# A nanobody against Cmr5, edit by edit

A methionine sits on the loop that begins the target chain, offering a flexible, hydrophobic side chain in a site otherwise rich in glutamates. The target is Cmr5, a CRISPR type III-B/RAMP module-associated protein from the TACK group, and the binder is a nanobody. Every structure here is a prediction, and every outcome is inferred from those structures without any measurement.

Target sequence: MPQMIEEKDILDLAARIAVQARIDGVERSQMENLLASVETSSDPKMSPYFVTLYAYSRVGRKEMGEKTAALIHEAMNKLYEAGCEREEVRKLLGLAKWVYESFEEKELKEEKEGKEELTKVLREIINDVLKRRKTDTRNLTFRDTLEIIRAFREKASKLKSKG

Starting nanobody: QVQLVESGGGLVQAGGSLRLSCAASGRTSSLKVMGWFRQAPGKERESVAAINLSRGVTHYADSVKGRFTISRDNSKNTVYLQMNSLKPEDTAVYYCAAKETVLNLGEEDFEYWGQGTQVTVSS

Predicted structure:
């Protein structure tokens, strides 16, 4: 049954997309293109459909993971059913981009070994949190995601001091 | 800028029905959500129902689900609350409210308010 939606639900949906995108290895440029796809339709009410189509169009090209695309589709459906339009879609994807970017450390990612270490550390943190909460990405909350971000920032800081 | 006028309140026997109307006037093209709140004597004002004006998506308080139906007529800038199977605890002043944003349905999120219409359900 369609339900109206709150801002905290937007945060949860954004976090799920961003975390899954990191798990699936979605590149930053694809997160930017995903956000840009919000503007494709001249009709603001159709924005959720165009975003969903863009996401799926990248799966076969191995630029968007299947699970990431499925989460985007689920989020767009929820926004559409709630009467949300381009503005709310843009907010969700903008927030997803912020969460995604919270898992970057510029000083380390400029070197291949540093980038690989950050990716490994992030995946370990995500898996640990999901296991402790007995949950998966589809049920991840924004609060859980803040814990992942905090743990990542601590590990990234320690890696910088060793280098 | 937006005025809301409720009508249709009154006295009704328990088990009866009543239909409230809320007509919006002024700069109504910016409105995205309209809804109904109610306040019983000695209680805090509570949400009853809301509707998204573009797609007609609805929300209901648990206490009224299945008994109340919110609907809209965008050509008249009017929303309705059909109240069936009324109970004495539905007795309250009913307020129409409206807002220019889609997200969040708390009392604090609604920008425009009517003066209220009394609904009294006798046992």
């Amino acid at each position: 049954m369609p339900q109206m939606i709150e801002e905290k639900d937007i945060l949860d949906l954004a976090a799920r997309i961003a975390v899954q995108a990191r798990i699936d290895g979605v590149e930053r440029s694809q997160m930017e293109n995903l956000l840009a796809s919000v503007e494709t339709s001249s009709d603001p009410k159709m924005s959720p459909y165009f975003v969903t189509l863009y996401a799926y169009s990248r799966v076969g090209r191995k630029e968007m993971g299947e699970k990431t695309a499925a989460l985007i589709h689920e989020a767009m459906n929820k926004l559409y059913e709630a009467g949300c339009e381009r503005e709310e879609v843009r907010k969700l994807l903008g927030l997803a981009k912020w969460v995604y970017e919270s898992f970057e450390e510029k000083e380390l990612k400029e070197e291949k070994e540093g980038k690989e270490e950050l990716t490994k550390v992030l995946r370990e943190i995500i898996n640990d949190v999901l296991k402790r909460r007995k949950t998966d990405t589809r049920n991840l909350t924004f609060r859980d995601t803040l814990e992942i971000i905090r743990a990542f920032r601590e590990k990234a800081s320690k890696l910088k001091s060793k280098g | 800028q937006v005025q809301l006028v409720e009508s249709g309140g009154g006295l009704v026997q328990a088990g009866g029905s009543l239909r409230l109307s809320c007509a919006a006037s002024g700069r109504t093209s910016s409105l995205k959500v309209m809804g109904w709140f109610r306040q019983a004597p000695g209680k805090e004002r509570e949400s009853v129902a809301a509707i998204n004006l573009s797609r007609g998506v609805t929300h209901y308080a648990d206490s009224v689900k299945g008994r109340f139906t919110i609907s809209r007529d965008n050509s008249k800038n009017t929303v309705y609350l059909q109240m069936n199977s009324l109970k004495p605890e539905d007795t309250a002043v009913y307020y129409c409210a409206a807002k220019e944003t889609v997200l969040n349905l708390g009392e604090e999120d609604f920008e425009y308010w009517g003066q209220g219409t009394q609904v009294t359900v006798s046992s």

Numbering runs sequentially along each chain and follows no antibody scheme. At the start, the nanobody's Val33 (CDR1), Val57 and His59 (CDR2) and Leu105 (CDR3) surround target Met4. Its Arg55 hydrogen-bonds to target Tyr80, while its Val102 and Leu103 lie against target Glu88. Each design edits the nanobody and is compared with the working design, the best one so far.

## Design 1

Changing leucine 105 to aspartate in CDR3 is predicted to destabilize the complex severely. The leucine rests against target Met4, and with aspartate the nanobody cannot be placed reliably. A short, charged side chain is probably a poor partner for methionine, so leucine stays.

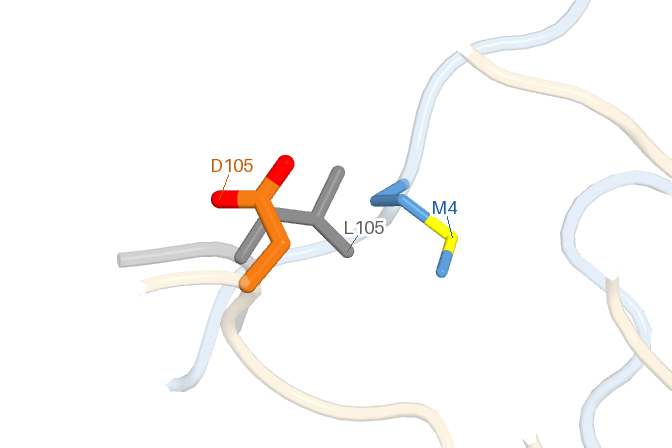
Leucine 105 to aspartate beside target Met4, with the old side chain gray, the new one orange and the target blue. These views use one predicted model apiece and draw its polar contacts as dashes; only those that persist from model to model count as bonds in the text.

## Design 2

Valine 102 to isoleucine, also in CDR3, is predicted to leave stability about the same. Isoleucine keeps the contact with target Glu88 and reaches Cys84, while nanobody Asn52 gains a hydrogen bond to the backbone of target Gly83. These additions bring no clear benefit, and the edit is dropped.

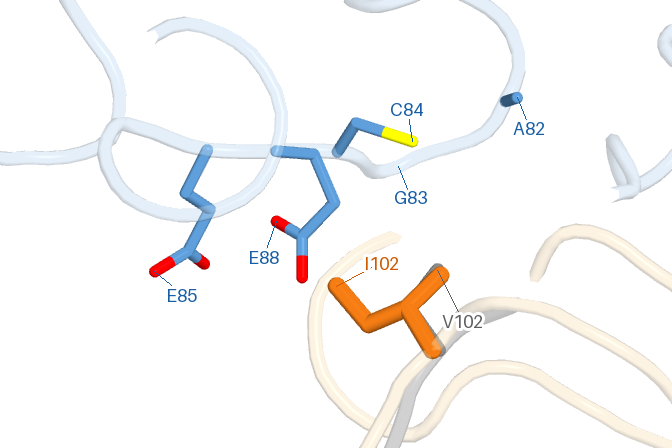
Valine 102 to isoleucine near target Gly83, Cys84 and Glu88.

## Design 3

Together, asparagine 52 to valine in CDR2 and leucine 103 to methionine in CDR3 are predicted to destabilize the complex. The asparagine only grazes target Met4, Ala82 and Gly83, whereas the leucine meets Ile5, Ile10 and Glu88. Flexible methionine may fill that patch less well, but the variant's placement is uncertain and the edits cannot be separated. Neither is kept.

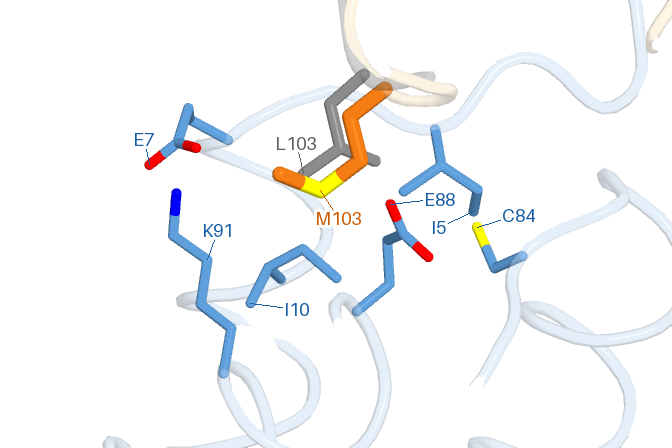
Leucine 103 to methionine near target Ile5, Ile10 and Glu88.

## Design 4

This design pairs lysine 32 to arginine in CDR1 with asparagine 52 to valine, and is predicted to stabilize the complex. The lysine hardly reaches target Glu85, but arginine forms salt bridges with Glu87 and Glu88, plausibly because its broad guanidinium group can span neighboring carboxylates. The new valine settles against target Gly83.

The pose shifts as well: nanobody Val33 leaves target Met4, and nanobody Val57 trades target Pro2 for Gly83. Neither edit can take sole credit, and both enter the working design.

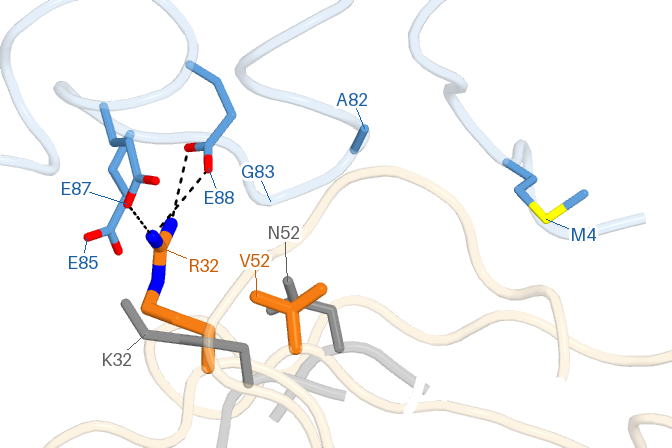
Lysine 32 to arginine and asparagine 52 to valine, with target Gly83, Glu85, Glu87 and Glu88.

## Design 5

Arginine 55 to valine and valine 57 to alanine in CDR2, combined with valine 102 to tyrosine, are predicted to stabilize the complex greatly. Val55 gives up the arginine's contacts with target Lys45 and Tyr80 to sit against Ala82 and Gly83. Ala57 fits beside target Pro2, Met4 and Ala82. Where Val102 met only target Glu88, tyrosine also reaches Met4, Ile5, Ala82, Gly83 and Cys84, and hydrogen-bonds to the backbone of Ile5 and Ala82.

The pose moves again. Nanobody Thr58 now forms backbone-to-backbone hydrogen bonds with target Pro2 and Met4, and nanobody Leu103 reaches target Lys91. The smaller CDR2 side chains may let the two backbones approach, although no edit is isolated. The losses include the salt bridge to target Glu87 and a hydrogen bond from nanobody Ser54 to target Glu85. All three edits are carried forward.

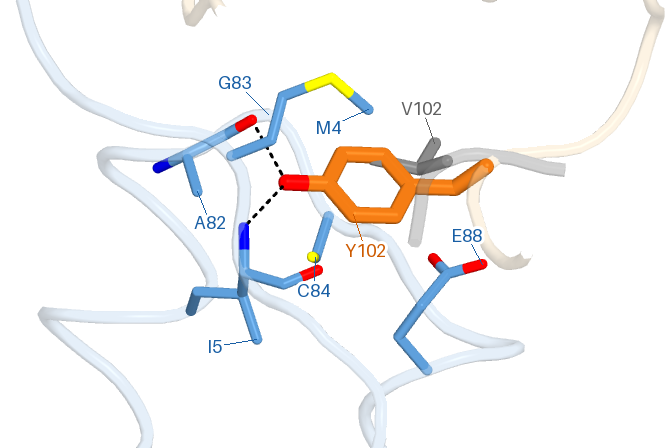
Valine 102 to tyrosine among target Met4, Ile5, Ala82, Gly83, Cys84 and Glu88.

## Design 6

With valine 55 to histidine, the prediction is a strongly destabilized complex. Valine lies against target Ala82 and Gly83, and histidine yields no dependable pose. Its rigid, polar ring may suit this loop less well than compact valine or the flexible arginine found here earlier. Valine remains.

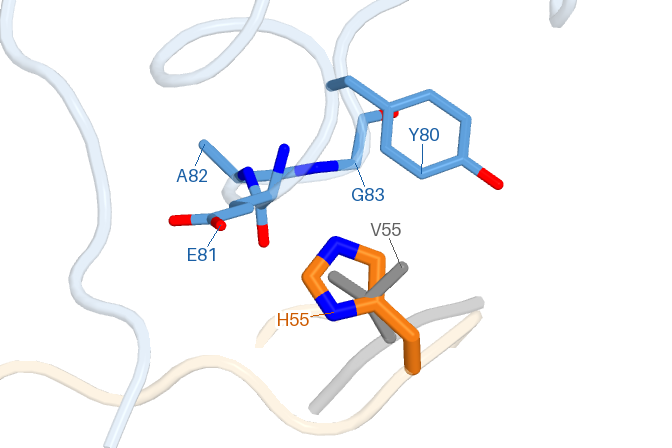
Valine 55 to histidine near target Tyr80, Glu81, Ala82 and Gly83.

## Design 7

Alanine 57 to phenylalanine is predicted to destabilize the complex sharply. Alanine is tucked among target Pro2, Met4 and Ala82, right beside the paired backbones. A phenyl ring probably has no room there, though the variant's pose is too uncertain to show a clash. The edit is set aside.

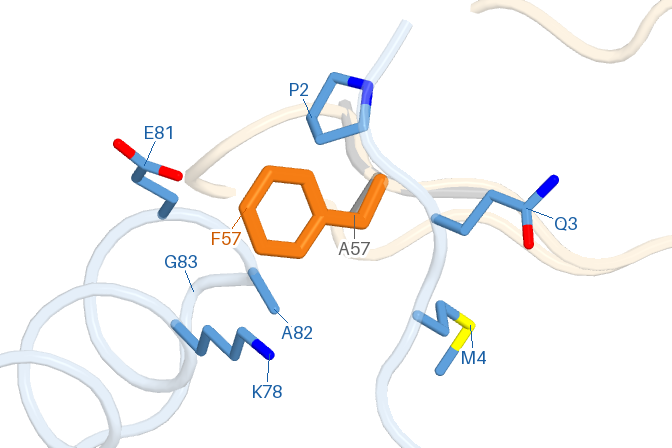
Alanine 57 to phenylalanine, laid onto the earlier pose, near target Pro2, Met4 and Ala82.

## Design 8

Arginine 32 to methionine, threonine 58 to isoleucine in CDR2 and leucine 103 to proline are together predicted to cause a large destabilization. No reliable pose emerges. Methionine cannot reproduce the arginine's salt bridge to target Glu88, and proline constrains CDR3 where leucine met target Ile10, Glu88 and Lys91. The threonine bonds through its backbone, so its replacement is harder to judge. None is retained.

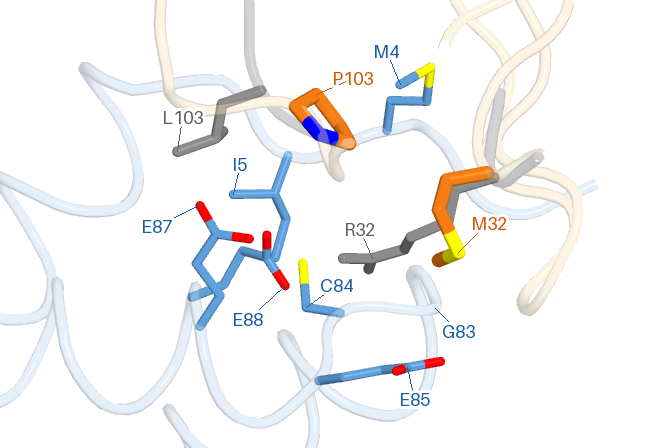
Leucine 103 to proline and arginine 32 to methionine, laid onto the earlier pose, near target Ile5, Glu85 and Glu88.

## Design 9

The combination of valine 33 to arginine, tyrosine 102 to arginine and leucine 103 to arginine is predicted to destabilize the complex heavily. The original side chains cover target Met4, Ile5 and Ile10 between them, and the variant finds no convincing placement. Despite the nearby glutamates, these positions probably need to cover nonpolar surface, where charge is costly to bury. The working design stands.

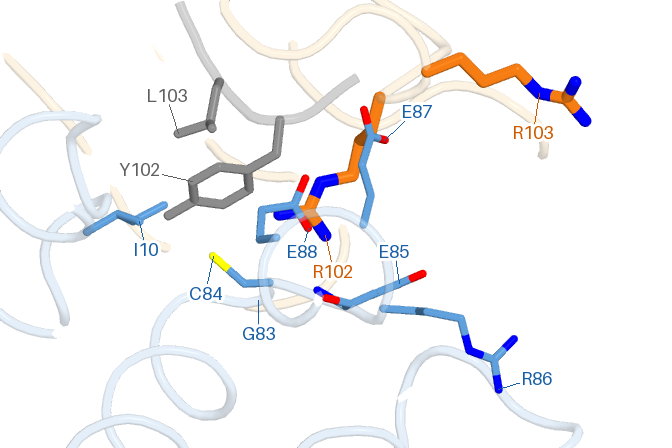
Tyrosine 102 to arginine and leucine 103 to arginine, laid onto the earlier pose, near target Ile10, Cys84 and Glu88.

## Design 10

Here the edits are threonine 58 to aspartate, tyrosine 102 to tryptophan and leucine 105 to phenylalanine, and the complex is predicted to be far less stable. Both larger rings replace residues touching target Met4 and could crowd it, while aspartate adds charge beside the backbone pairing. Without a trustworthy pose the cause stays open, and all three are discarded.

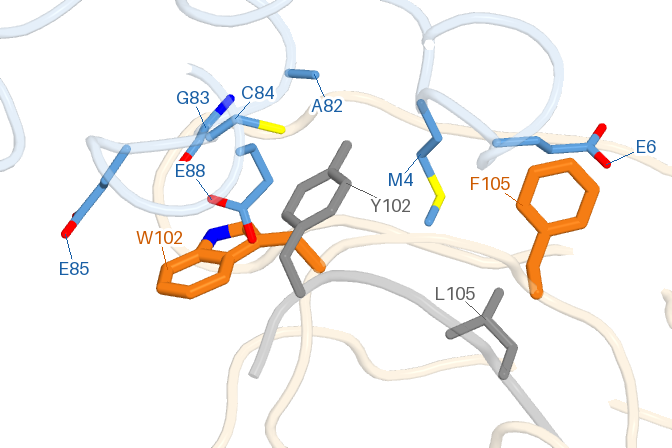
Tyrosine 102 to tryptophan and leucine 105 to phenylalanine near target Met4, Ala82 and Glu88.

## Design 11

For tyrosine 102 to methionine, predicted stability is essentially unchanged. Methionine keeps target Gly83, Cys84 and Glu88, but loses Met4, Ile5 and Ala82, along with the tyrosine's hydrogen bonds. Nanobody Ala57 also leaves target Ala82, while nanobody Arg32 regains its salt bridge to target Glu87, which may compensate. The tyrosine's hydrogen bonds therefore seem dispensable, but with no clear gain, tyrosine stays.

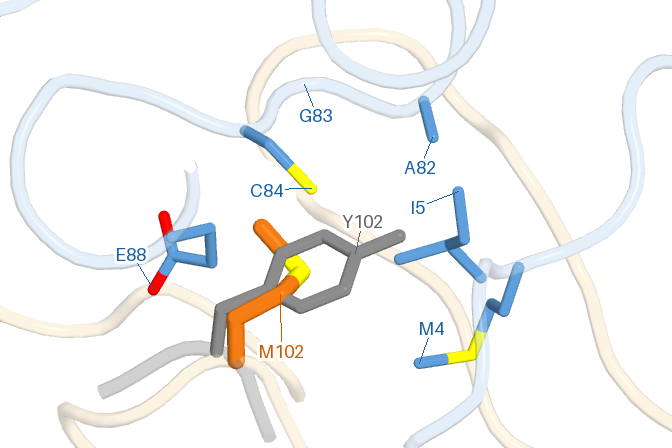
Tyrosine 102 to methionine among target Met4, Ile5, Gly83, Cys84 and Glu88.

## Design 12

Valine 55 to histidine, alanine 57 to methionine and tyrosine 102 to leucine are jointly predicted to destabilize the complex by a wide margin. All three original residues touch target Ala82, and the variant has no secure pose. The histidine alone was very costly in design 6, so we learn little about the other edits. None goes forward.

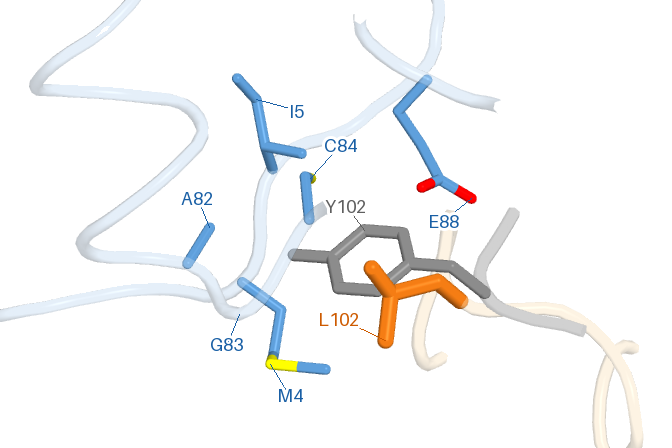
Tyrosine 102 to leucine near target Met4, Ala82, Cys84 and Glu88.

## Design 13

Reverting arginine 32 to lysine, valine 55 to arginine and tyrosine 102 to valine is predicted to destabilize the complex greatly. Lys32 forms a salt bridge with target Glu85 in place of the arginine's bridge to Glu88. Arg55 hydrogen-bonds to target Tyr80 again, and Val102 merely brushes the surface that tyrosine covered. Nanobody Leu103 also loses target Lys91. The restored polar contacts apparently cannot make up for the lost packing, and the reversions are rejected.

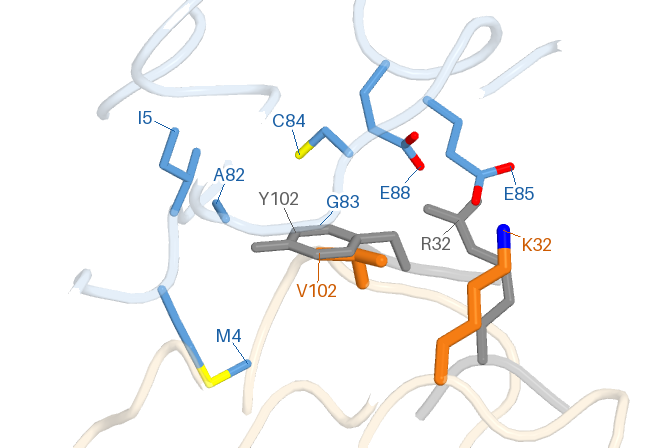
Tyrosine 102 to valine and arginine 32 to lysine near target Met4, Cys84, Glu85 and Glu88.

## Design 14

From tyrosine 102 to aspartate alone comes a large predicted destabilization. The ring's contacts with both target loops give way to an uncertain pose. Since methionine is tolerated here, the likely problem is a short, negatively charged side chain beside target Glu88 and a largely nonpolar surface. Tyrosine is kept.

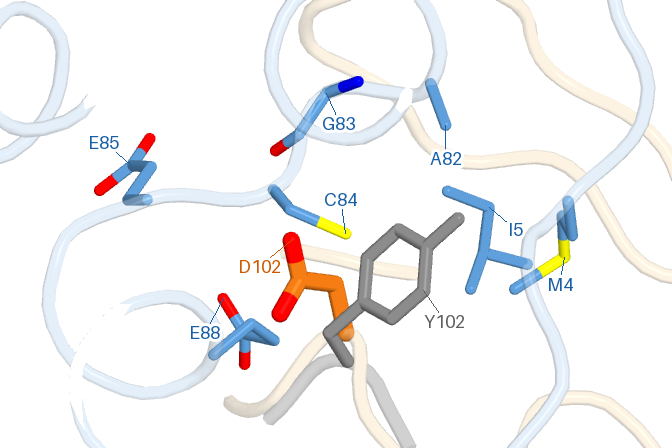
Tyrosine 102 to aspartate, laid onto the earlier pose, near target Met4, Cys84 and Glu88.

## Design 15

Leucine 103 to phenylalanine is predicted to stabilize the complex. The ring retains the leucine's contacts with target Ile10, Glu88 and Lys91 and extends to Ile5, Glu6 and Glu7. A broad, flat side chain probably covers the isoleucines and the aliphatic parts of their charged neighbors more fully. Phe103 joins the working design.

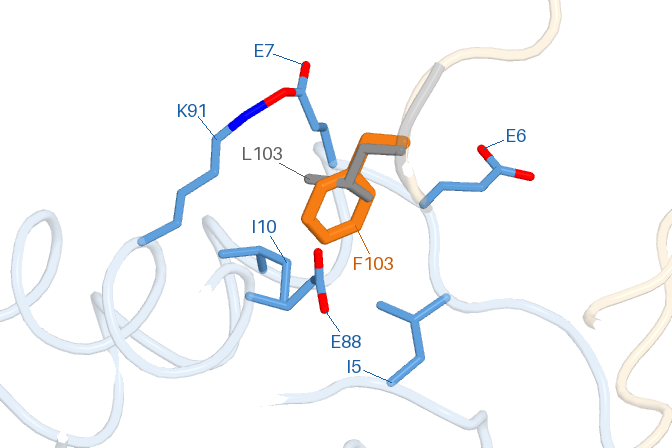
Leucine 103 to phenylalanine among target Ile5, Glu6, Glu7, Ile10, Glu88 and Lys91.

## Design 16

Returning alanine 57 to valine is predicted to destabilize the complex severely. Alanine now touches target Pro2, Gln3, Met4 and Ala82, and valine leaves the placement unresolved. Valine was accommodated in the early poses, which suggests that the later arrangement has no space for its branches. Alanine stays.

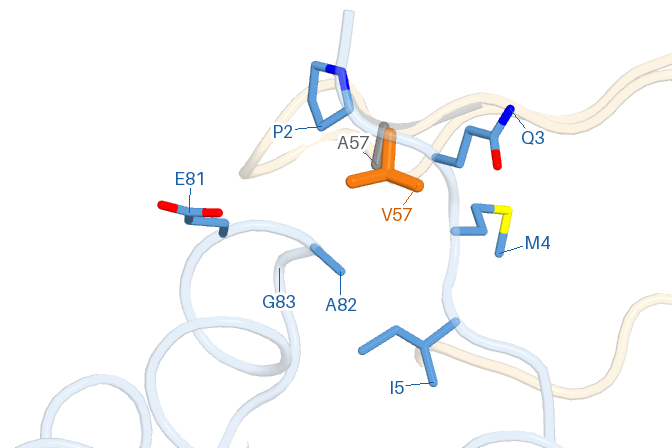
Alanine 57 to valine, laid onto the earlier pose, near target Pro2, Gln3, Met4 and Ala82.

## Design 17

With valine 33 to proline and leucine 105 to proline, the complex is predicted to be strongly destabilized. Both original residues lie against target Met4, and the variant cannot be positioned with confidence. Proline removes a backbone NH and restricts the chain, so either CDR may be distorted. Neither edit is adopted.

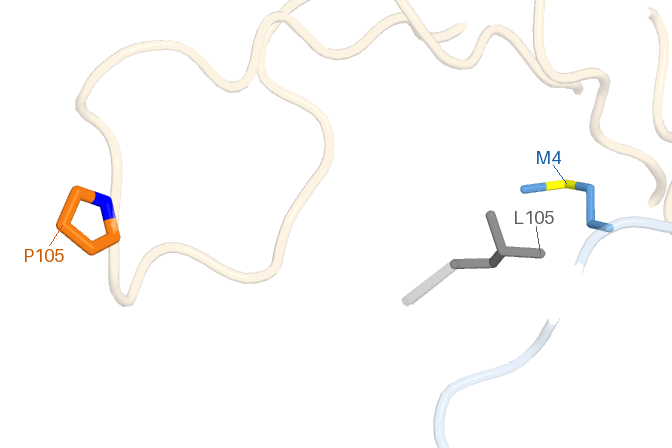
Leucine 105 to proline, laid onto the earlier pose, beside target Met4.

## Design 18

Arginine 32 to tyrosine with leucine 105 to tyrosine is predicted to destabilize the complex substantially. Tyrosine cannot supply the arginine's salt bridges to target Glu87 and Glu88, and it may be too bulky for the leucine's place against target Met4. No credible pose distinguishes these explanations, and the working design is unchanged.

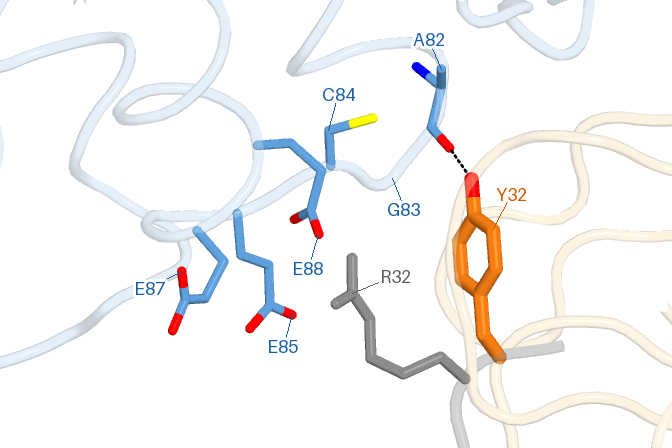
Arginine 32 to tyrosine near target Gly83, Glu85, Glu87 and Glu88.

## What this target wants from a binder

The best overall is design 15, which carries Arg32, Val52, Val55, Ala57, Tyr102 and Phe103. Its interface is confidently modelled, and the complex is predicted to be far more stable than the starting one.

Final nanobody: QVQLVESGGGLVQAGGSLRLSCAASGRTSSLRVMGWFRQAPGKERESVAAIVLSVGATHYADSVKGRFTISRDNSKNTVYLQMNSLKPEDTAVYYCAAKETYFNLGEEDFEYWGQGTQVTVSS

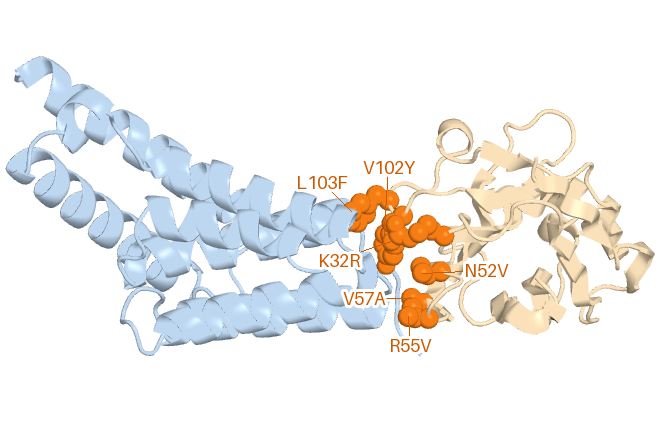
The whole final complex, with the target pale blue, the nanobody pale orange and side chains that differ from the start as orange spheres.

The predictions favor a mostly nonpolar surround for target Met4, supplied by nanobody Val33, Val52, Ala57, His59, Tyr102 and Leu105. In CDR2 they favor compact side chains: valine at 55 against target Ala82 and Gly83, and alanine at 57, beside the backbone pairing of Thr58 with target Pro2 and Met4.

In CDR3 they favor larger, uncharged side chains, with tyrosine or methionine at 102 over target Gly83, Cys84 and Glu88, and phenylalanine at 103 over target Ile5 and Ile10. Positive charge appears best placed at nanobody position 32, where arginine reaches target Glu87 and Glu88, although that edit is never tested alone.

Single edits argue against aspartate at 102 or 105, histidine at 55, and valine or phenylalanine at 57 once the backbones have paired. Prolines, arginines over the nonpolar surface and larger rings around target Met4 also look unfavorable, but that evidence comes only from combined edits.